The surface this binder covers is mostly greasy and finely textured: an exposed strand edge, whose backbone can still pair with another strand, lies beside a helix rich in A, V and I. Charge is scarce here. The target is the 3-oxoacyl-[acyl-carrier-protein] reductase FabG from an Oscillospiraceae bacterium, an enzyme of bacterial fatty acid synthesis, and the chain used may be only one domain of it. Everything below, structures and changes in binding alike, is computed, not measured.

Target sequence: MIGLTRALAKELGPSGITVNCVAPGVIATDMLTGLDGAALEALREETPLGRLGAPADVAGCIAFLASEAAAFLTGQVLGPNGGLVI

Starting binder, 64 residues: PHYEFEIPVNPGLEDQALSIILAAAADADDDDDGDYHYVIIVIRVRDPSGRPRLRIIIIPYRNQ

Backbone model:
Amino acid sequence: MIGLTRALAKELGPSGITVNCVAPGVIATDMLTGLDGAALEALREETPLGRLGAPADVAGCIAFLASEAAAFLTGQVLGPNGGLVI
Amino acid sequence: PHYEFEIPVNPGLEDQALSIILAAAADADDDDDGDYHYVIIVIRVRDPSGRPRLRIIIIPYRNQ
Repeated sequence: MIGLTRALAKELGPSGITVNCVAPGVIATDMLTGLDGAALEALREETPLGRLGAPADVAGCIAFLASEAAAFLTGQVLGPNGGLVI
Repeated sequence: PHYEFEIPVNPGLEDQALSIILAAAADADDDDDGDYHYVIIVIRVRDPSGRPRLRIIIIPYRNQ
């Protein structure tokens, strides 16, 4: 995925098109509600920001990448992971 | 397999993106046996009128 993002960014950049990737960390969803409380607590404790991510955290990254503030970002991968690196 | 969405860049974009992510998460409930990740490709273009638009590609990714 990182290589694809970089390749598309290089191809489409001259056309004024940016291409970036959002690779979320652990996001609290219905899927994760099946984990027991100890597993969830361990993930929270391992996360420097002290919480699991939420769908809104991912949406915020997408909105940022769409904004003029991100106009010079292309070929990049954002990892909204709260500092949890696996 | 992937999901593609095209949405306008406007003040409602973040809410639309949230809905897309929630819909993708709901589909993932059918795949509770696997180790499953998402990669989201975000492509910002301008339409012929010069208005910014966003193409979002959600690619399910499986660790082996």

The starting binder uses two main elements. Its helix lays L13, E14, A17, L18, I21 and L22 against the target's helical stretch from P55 to A66. Its central strand pairs with the target's strand through backbone H-bonds: binder I40 with target V22, V42 with N20, and R44 with T18. The R44 side chain also forms an H-bond to the backbone of A66 and a salt bridge with E68, which R46 shares. V9 and L54 add contacts to A66, and I59 reaches M1. This is the current lead until a variant replaces it.

The first variant carries two mutations, E to D at position 14 on the helix and R to W at position 44 on the central strand. Predicted affinity decreases sharply, and the lead stays. E14 had rested on target A59 and A63; D14 only grazes M1 and L4. W44 loses the salt bridge with E68 and sits against M1 and A23, its backbone now bonded to V22 instead of T18. The whole binder has shifted, perhaps because bulky, uncharged W cannot replace R beside an acidic residue, though the two mutations are not separated.

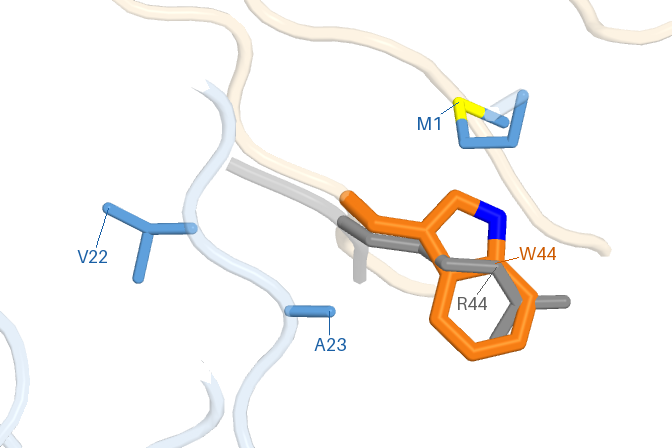
R to W at position 44, with the old side chain in gray, the new one in orange and target residues M1, V22 and A23 in blue; the old binder is laid onto the new pose. Only one of the repeated predictions is pictured each time, with dashes for its possible hydrogen bonds; a bond that most other predictions lack is treated as absent in the text.

Next come L to V at position 18 on the helix and I to L at position 40 on the strand. Predicted affinity is essentially unchanged, so neither is carried forward. V18 keeps its contact with target P55 but loses A56, while L40 keeps its backbone H-bond to V22 and adds P24. Both swaps trade one greasy side chain for another of similar size, which probably explains the small effect.

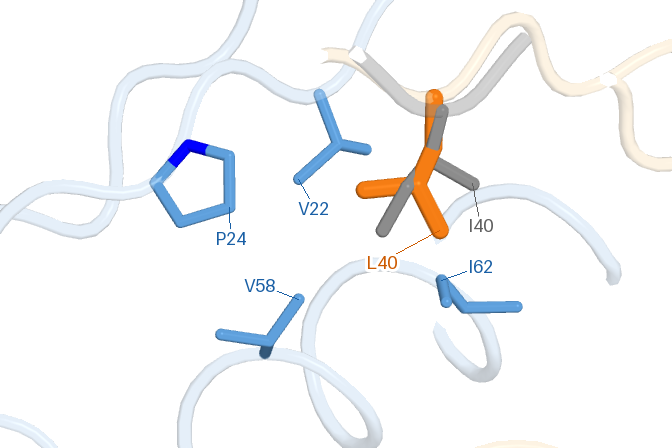
I to L at position 40, with target residues V22, P24, V58 and I62.

A triple variant combines A to G at position 17, I to L at position 43 and L to E at position 54. It is computed to be strongly unfavorable, and the lead stands. G17 has no lasting contact where A17 had touched target A59 and I62. L43 leaves V19 for a glancing touch on I62 and A66, and E54 moves from A66 to I17. The binder settles in a different position. Placing a charge at 54, on a nonpolar surface, is a plausible contributor, but the three mutations cannot be told apart.

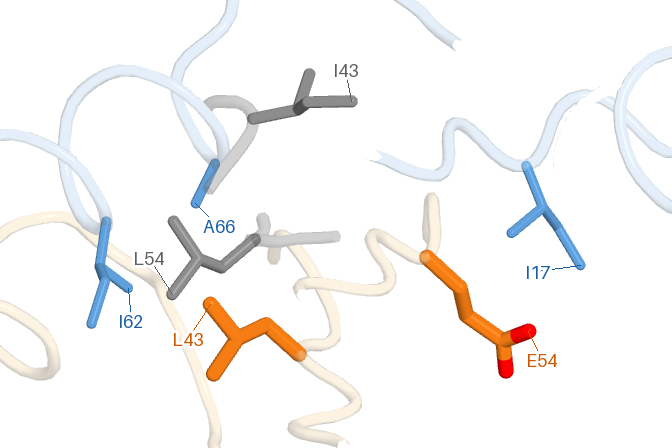
L to E at position 54 and I to L at position 43, with target residues I17, I62 and A66; the old binder is laid onto the new pose.

V to I at position 9, in a loop, is then paired with A to M at position 17. Predicted affinity decreases, and the lead is kept. Both new side chains hold the old contacts: I9 on target A66, M17 on A59 and I62. Elsewhere I40 gains I62 while L13 loses A66. Perhaps the larger M crowds a tight helix contact, but the contact list alone does not settle it.

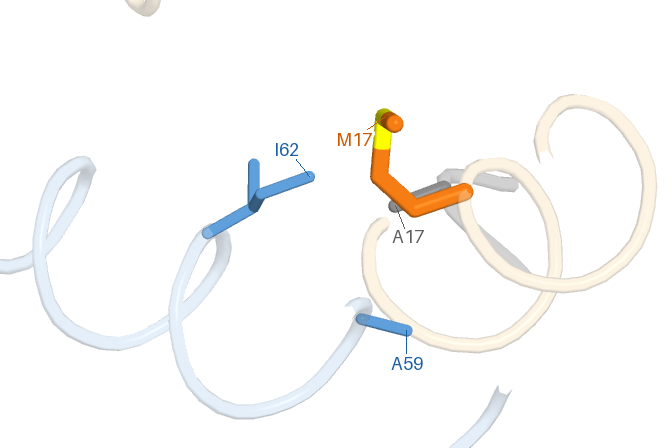
A to M at position 17, with target residues A59 and I62.

Three strand mutations follow: V to L at position 39, V to H at position 42 and V to R at position 45. The combination is predicted to be unfavorable and is dropped. H42 loses both its backbone H-bond with target N20 and its contact with L65, and L39 no longer holds M1 or C21. R45 does gain a salt bridge with E68 and an H-bond to the backbone of A66, but the binder as a whole has moved. Polar H may suit the greasy spot by L65 poorly.

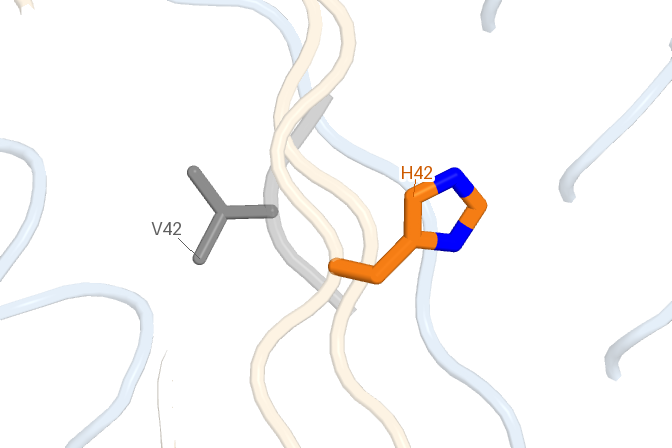
V to H at position 42, where no target residue is close enough to be drawn; the old binder is laid onto the new pose.

Another triple variant has E to R at position 14, Y to L at position 38 and V to Y at position 45. Predicted affinity increases, and all three mutations enter the current lead. R14 still rests on target A59 but gives up A63. L38 brushes V22, A23 and P24 just as Y38 did, and Y45 stays on I17 as V45 had. These contacts do not explain the gain, so no single mutation can be credited.

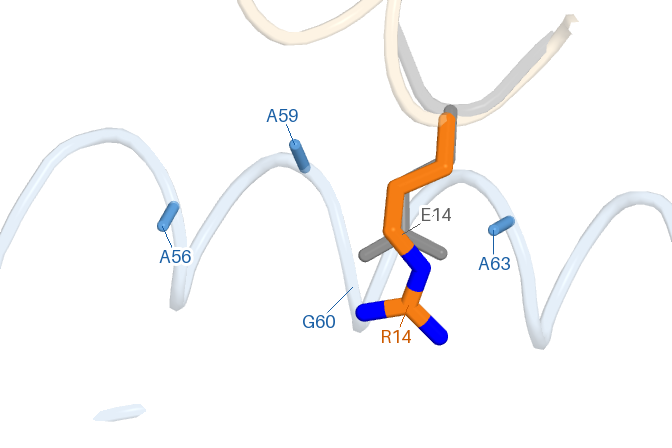
E to R at position 14, with target residues A56, A59, G60 and A63.

On this new lead, A to L at position 25, near the end of the helix, is tested with R to Q at position 44. Predicted affinity holds level, and neither mutation is kept. L25 lightly touches target I27, T29 and P55. Q44 keeps the backbone H-bond with T18 and the contact with A66, but loses the salt bridge with E68 and the side-chain H-bond to the A66 backbone. With the strand pairing intact, the lost charge may matter little, unless L25 is offsetting it.

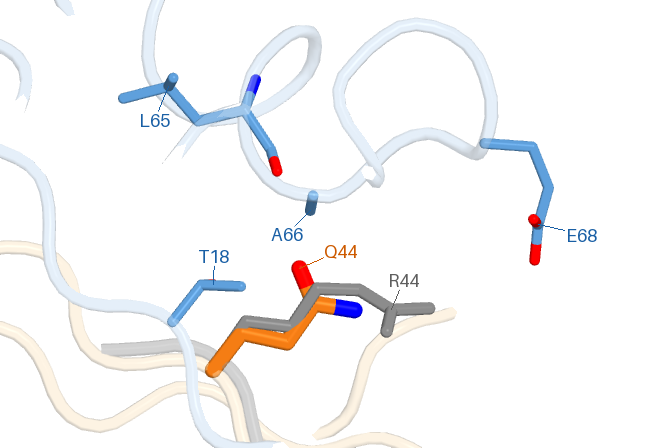
R to Q at position 44, with target residues T18, L65, A66 and E68.

The L at position 25 returns, this time beside I to R at position 21 on the helix. This variant is computed to be unfavorable, and the lead does not change. I21 had covered target P55, V58, A59 and I62; R21 keeps only V58 of these, adding I27 and a salt bridge with D30. L25 now rests on T29 and D30. Since L25 was tolerated in the previous variant, suspicion falls on R21, whose charge seems a poor exchange for greasy coverage.

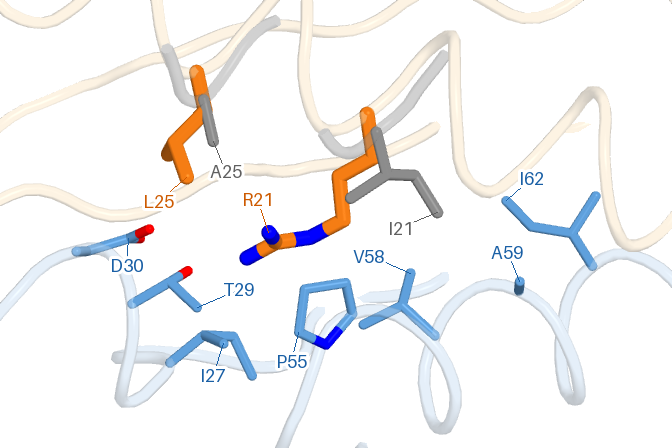
I to R at position 21 and A to L at position 25, with target residues I27, T29, D30, P55, V58, A59 and I62.

The next variant joins A to I at position 25, D to L at position 35 and P to R at position 48. Predicted affinity increases, and all three become part of the lead. D35 had touched nothing on the target, whereas L35 lies against V26, A28, L32 and L35 of the target. I25 gains T29, and the strand pairing lengthens, with backbone H-bonds from binder G34 to T29 and Y36 to I27. R48 makes no contact. Replacing a charge with a greasy side chain at 35 is the likeliest help, though it is not isolated.

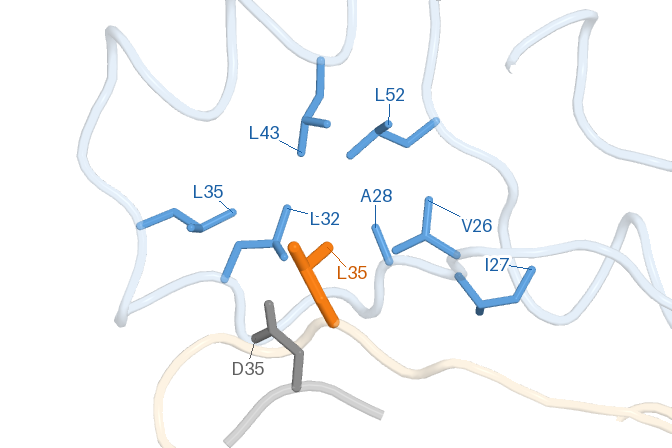
D to L at position 35, with target residues V26, I27, A28, L32, L35, L43 and L52; the old binder is laid onto the new pose.

Now I to V at position 21, V to M at position 39 and R to T at position 44 are made together. Predicted affinity decreases, and the lead remains. V21 keeps target P55 but loses V58 and A59. M39 adds C21 to M1. T44 retains the backbone H-bond with T18 and adds a side-chain one to the same residue, but loses the salt bridge with E68. The smaller V21 covers less of the helix, which may contribute.

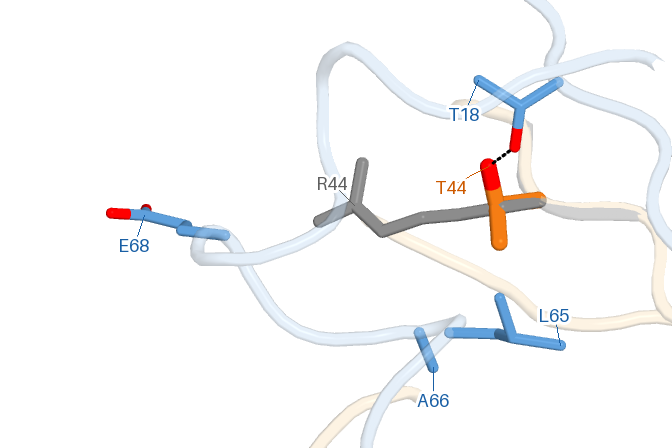
R to T at position 44, with target residues T18, L65, A66 and E68.

A to D at position 28, L to D at position 35 and H to N at position 37 form another triple. The result is predicted to be unfavorable, and the lead is retained. D28, like A28, touches nothing. D35 keeps only V26 of the four target residues L35 had covered, and N37 merely grazes G25 and V26. The backbone H-bond between binder G34 and target T29 also disappears. Returning a charge to a greasy pocket at 35 is a reasonable suspect.

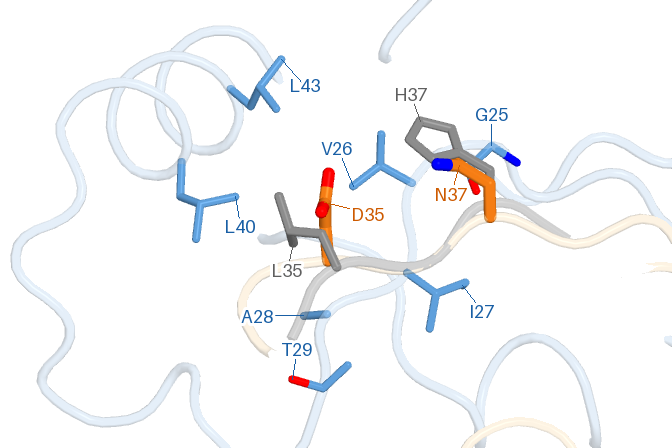
L to D at position 35 and H to N at position 37, with target residues G25, V26, I27, A28, T29, L40 and L43.

Position 35 changes again, L to V, alongside Y to E at position 36 and I to V at position 43. Predicted affinity barely moves, and the lead stays put. V35 holds target V26 but not A28, L32 or L35. E36 keeps the backbone H-bond with I27 and the contact with T29, and V43 still meets V19. The side chains at 35 and 43 remain greasy, which may be why so little changes.

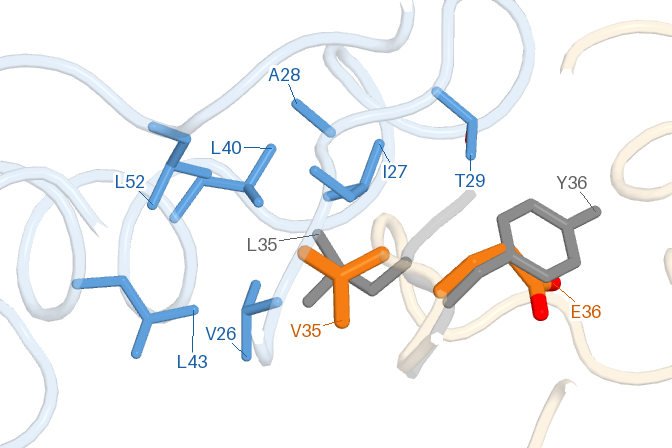
L to V at position 35 and Y to E at position 36, with target residues V26, I27, A28, T29, L40, L43 and L52.

The following variant has I to F at position 7, D to E at position 27 and L to Y at position 38. It is computed to be unfavorable and is set aside. Positions 7 and 27 touch nothing on the target before or after. Y38 moves onto target I27, while neighboring L35 loses A28 and H37 loses V26. Bulkier Y38 may be disturbing its neighbors, though the other two mutations could act within the binder itself.

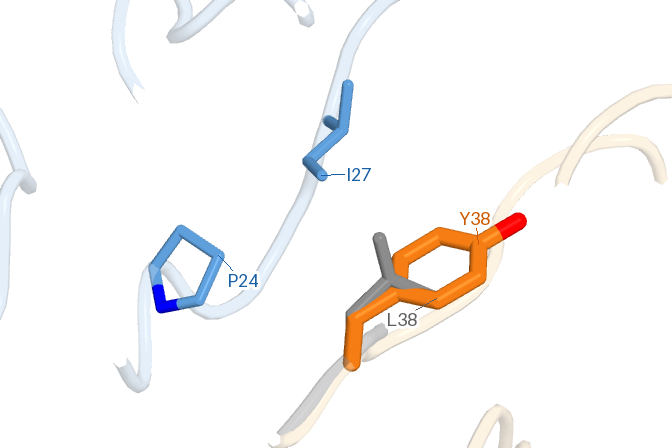
L to Y at position 38, with target residues P24 and I27.

V to M at position 9, D to R at position 32 and L to R at position 38 are combined next. Predicted affinity decreases steeply, and the lead is untouched. M9 still meets target A66. R32 loses the backbone H-bond that D32 had with target G34, and R38 retains only a light touch on P24. L13 lets go of A63 and A66, even as L18 and L22 gain helix contacts. A charge at 38, facing nonpolar residues, may be part of the problem.

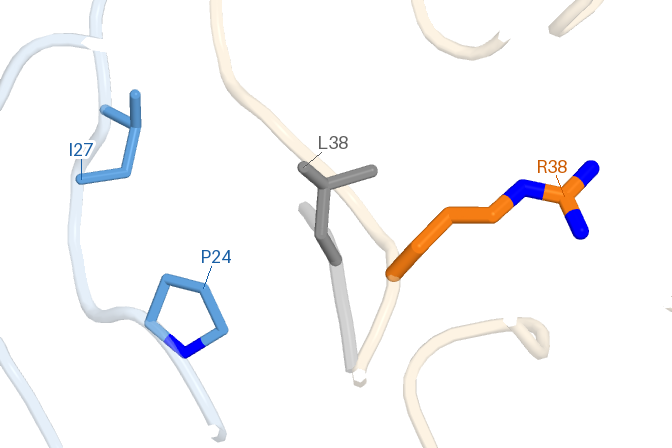
L to R at position 38, with target residues P24 and I27.

Three strand positions then change at once: L to T at 38, I to V at 40 and Y to V at 45. Predicted affinity stays about where it was, and none is adopted. T38 settles on target P24. V40 keeps its backbone H-bond with V22 but loses V58 and I62, and V45 remains on I17. The preserved pairing may cushion the loss of side-chain contact.

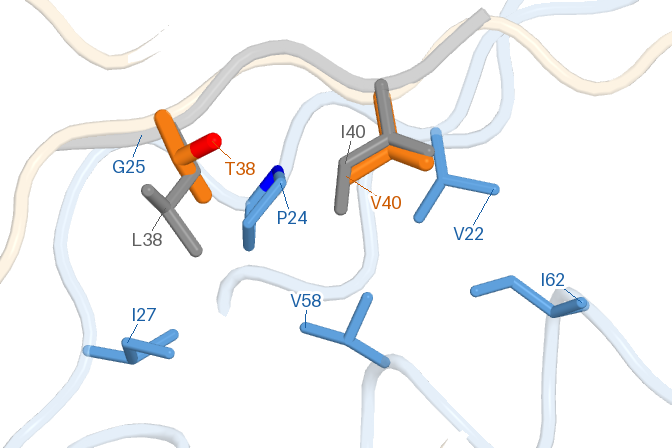
I to V at position 40 and L to T at position 38, with target residues V22, P24, G25, I27, V58 and I62.

A double variant places Y to H at position 36 beside V to W at position 39. Predicted affinity increases, and both mutations join the lead. H36 does what Y36 did, with a backbone H-bond to target I27 and contact with T29. W39 spreads from M1 alone to M1, C21 and A23, while I40 gains V22 and P24. The broad aromatic surface of W is a likely source of the gain, though H36 cannot be excluded.

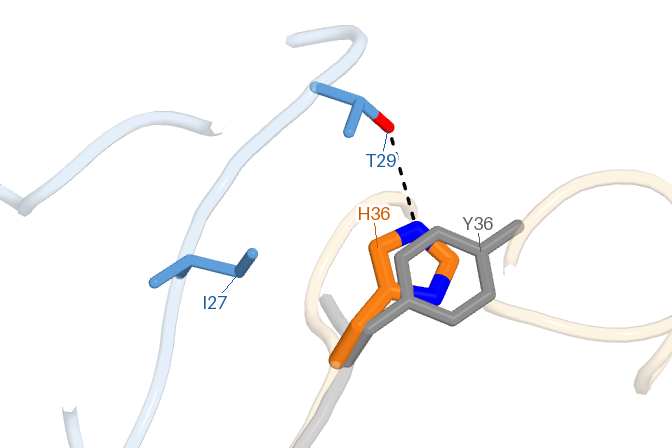
Y to H at position 36, with target residues I27 and T29.

Finally, D to N at position 33, W to N at position 39 and I to M at position 41 are tried together. Predicted affinity is about the same, and the lead is unchanged. N39 retains M1 but loses C21 and A23, and N33 only grazes target M31, L32 and T33. M41 reaches beyond M1 to L4, T5, L8 and V19. The longer, greasy M41 may compensate for the smaller, polar N39.

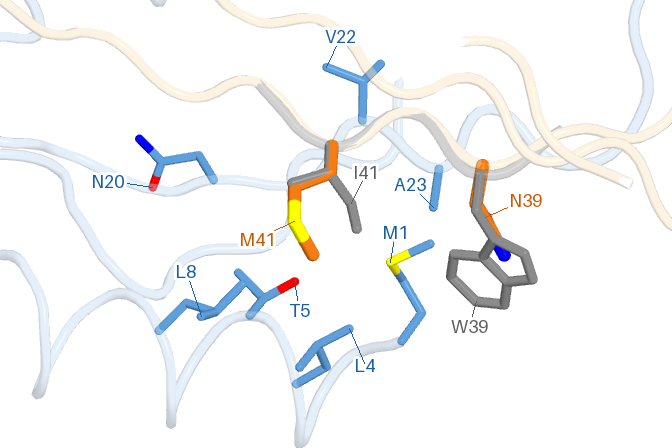
I to M at position 41 and W to N at position 39, with target residues M1, L4, T5, L8, N20, V22 and A23.

The best design is therefore the lead that already holds R14, I25, L35, H36, L38, W39, Y45 and R48. Its predicted affinity is far higher than that of the starting binder.

Final binder: PHYEFEIPVNPGLRDQALSIILAAIADADDDDDGLHHLWIIVIRYRDRSGRPRLRIIIIPYRNQ

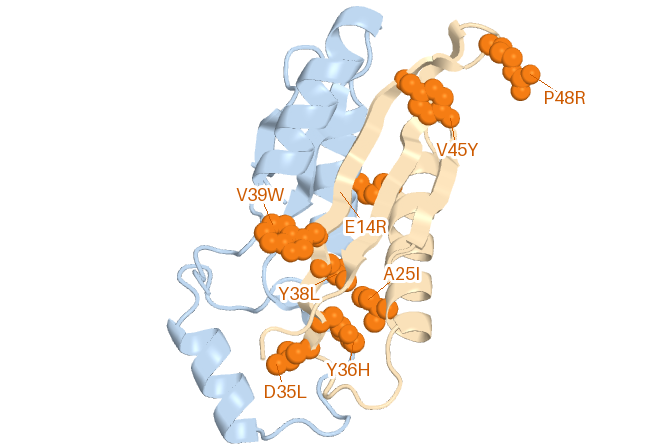
The whole final complex, with the target in pale blue, the binder in pale orange and the side chains that differ from the start as orange spheres.

What this target wants, as far as the predictions go, is a paired strand flanked by greasy side chains. Binder positions 34, 36, 40, 42 and 44 carry the backbone H-bonds. At 40, I, L and V all appear acceptable, and 36 accepts Y, E or H while its pairing holds. At 42, V is the safer choice: H came with lost pairing, though in a combination.

On the helix, the predictions favor L13, A17, L18, I21 and L22 against the target's P55 to A66. Position 21 seems to want a full-sized greasy side chain, since both R and V appeared in weaker variants. Position 17 seems to suit a small A, with G and M both in losing combinations. Position 18 tolerates V.

At 35, L or V looks better than D, facing target V26 and its neighbors. At 38, L and T are tolerated, while R appeared in a much weaker variant. W at 39 covers M1, C21 and A23, but N there cost little when M41 came with it, so W may not be essential. R44 can pair with E68, yet Q was tolerated, so that salt bridge looks useful at most; W there came with a shifted binder.

The main things to avoid are charges facing the greasy surface, especially at 21, 35 and 38, and changes that break the strand pairing. Most of these mutations were tested in groups, so these lessons are leads to test one at a time, not settled rules.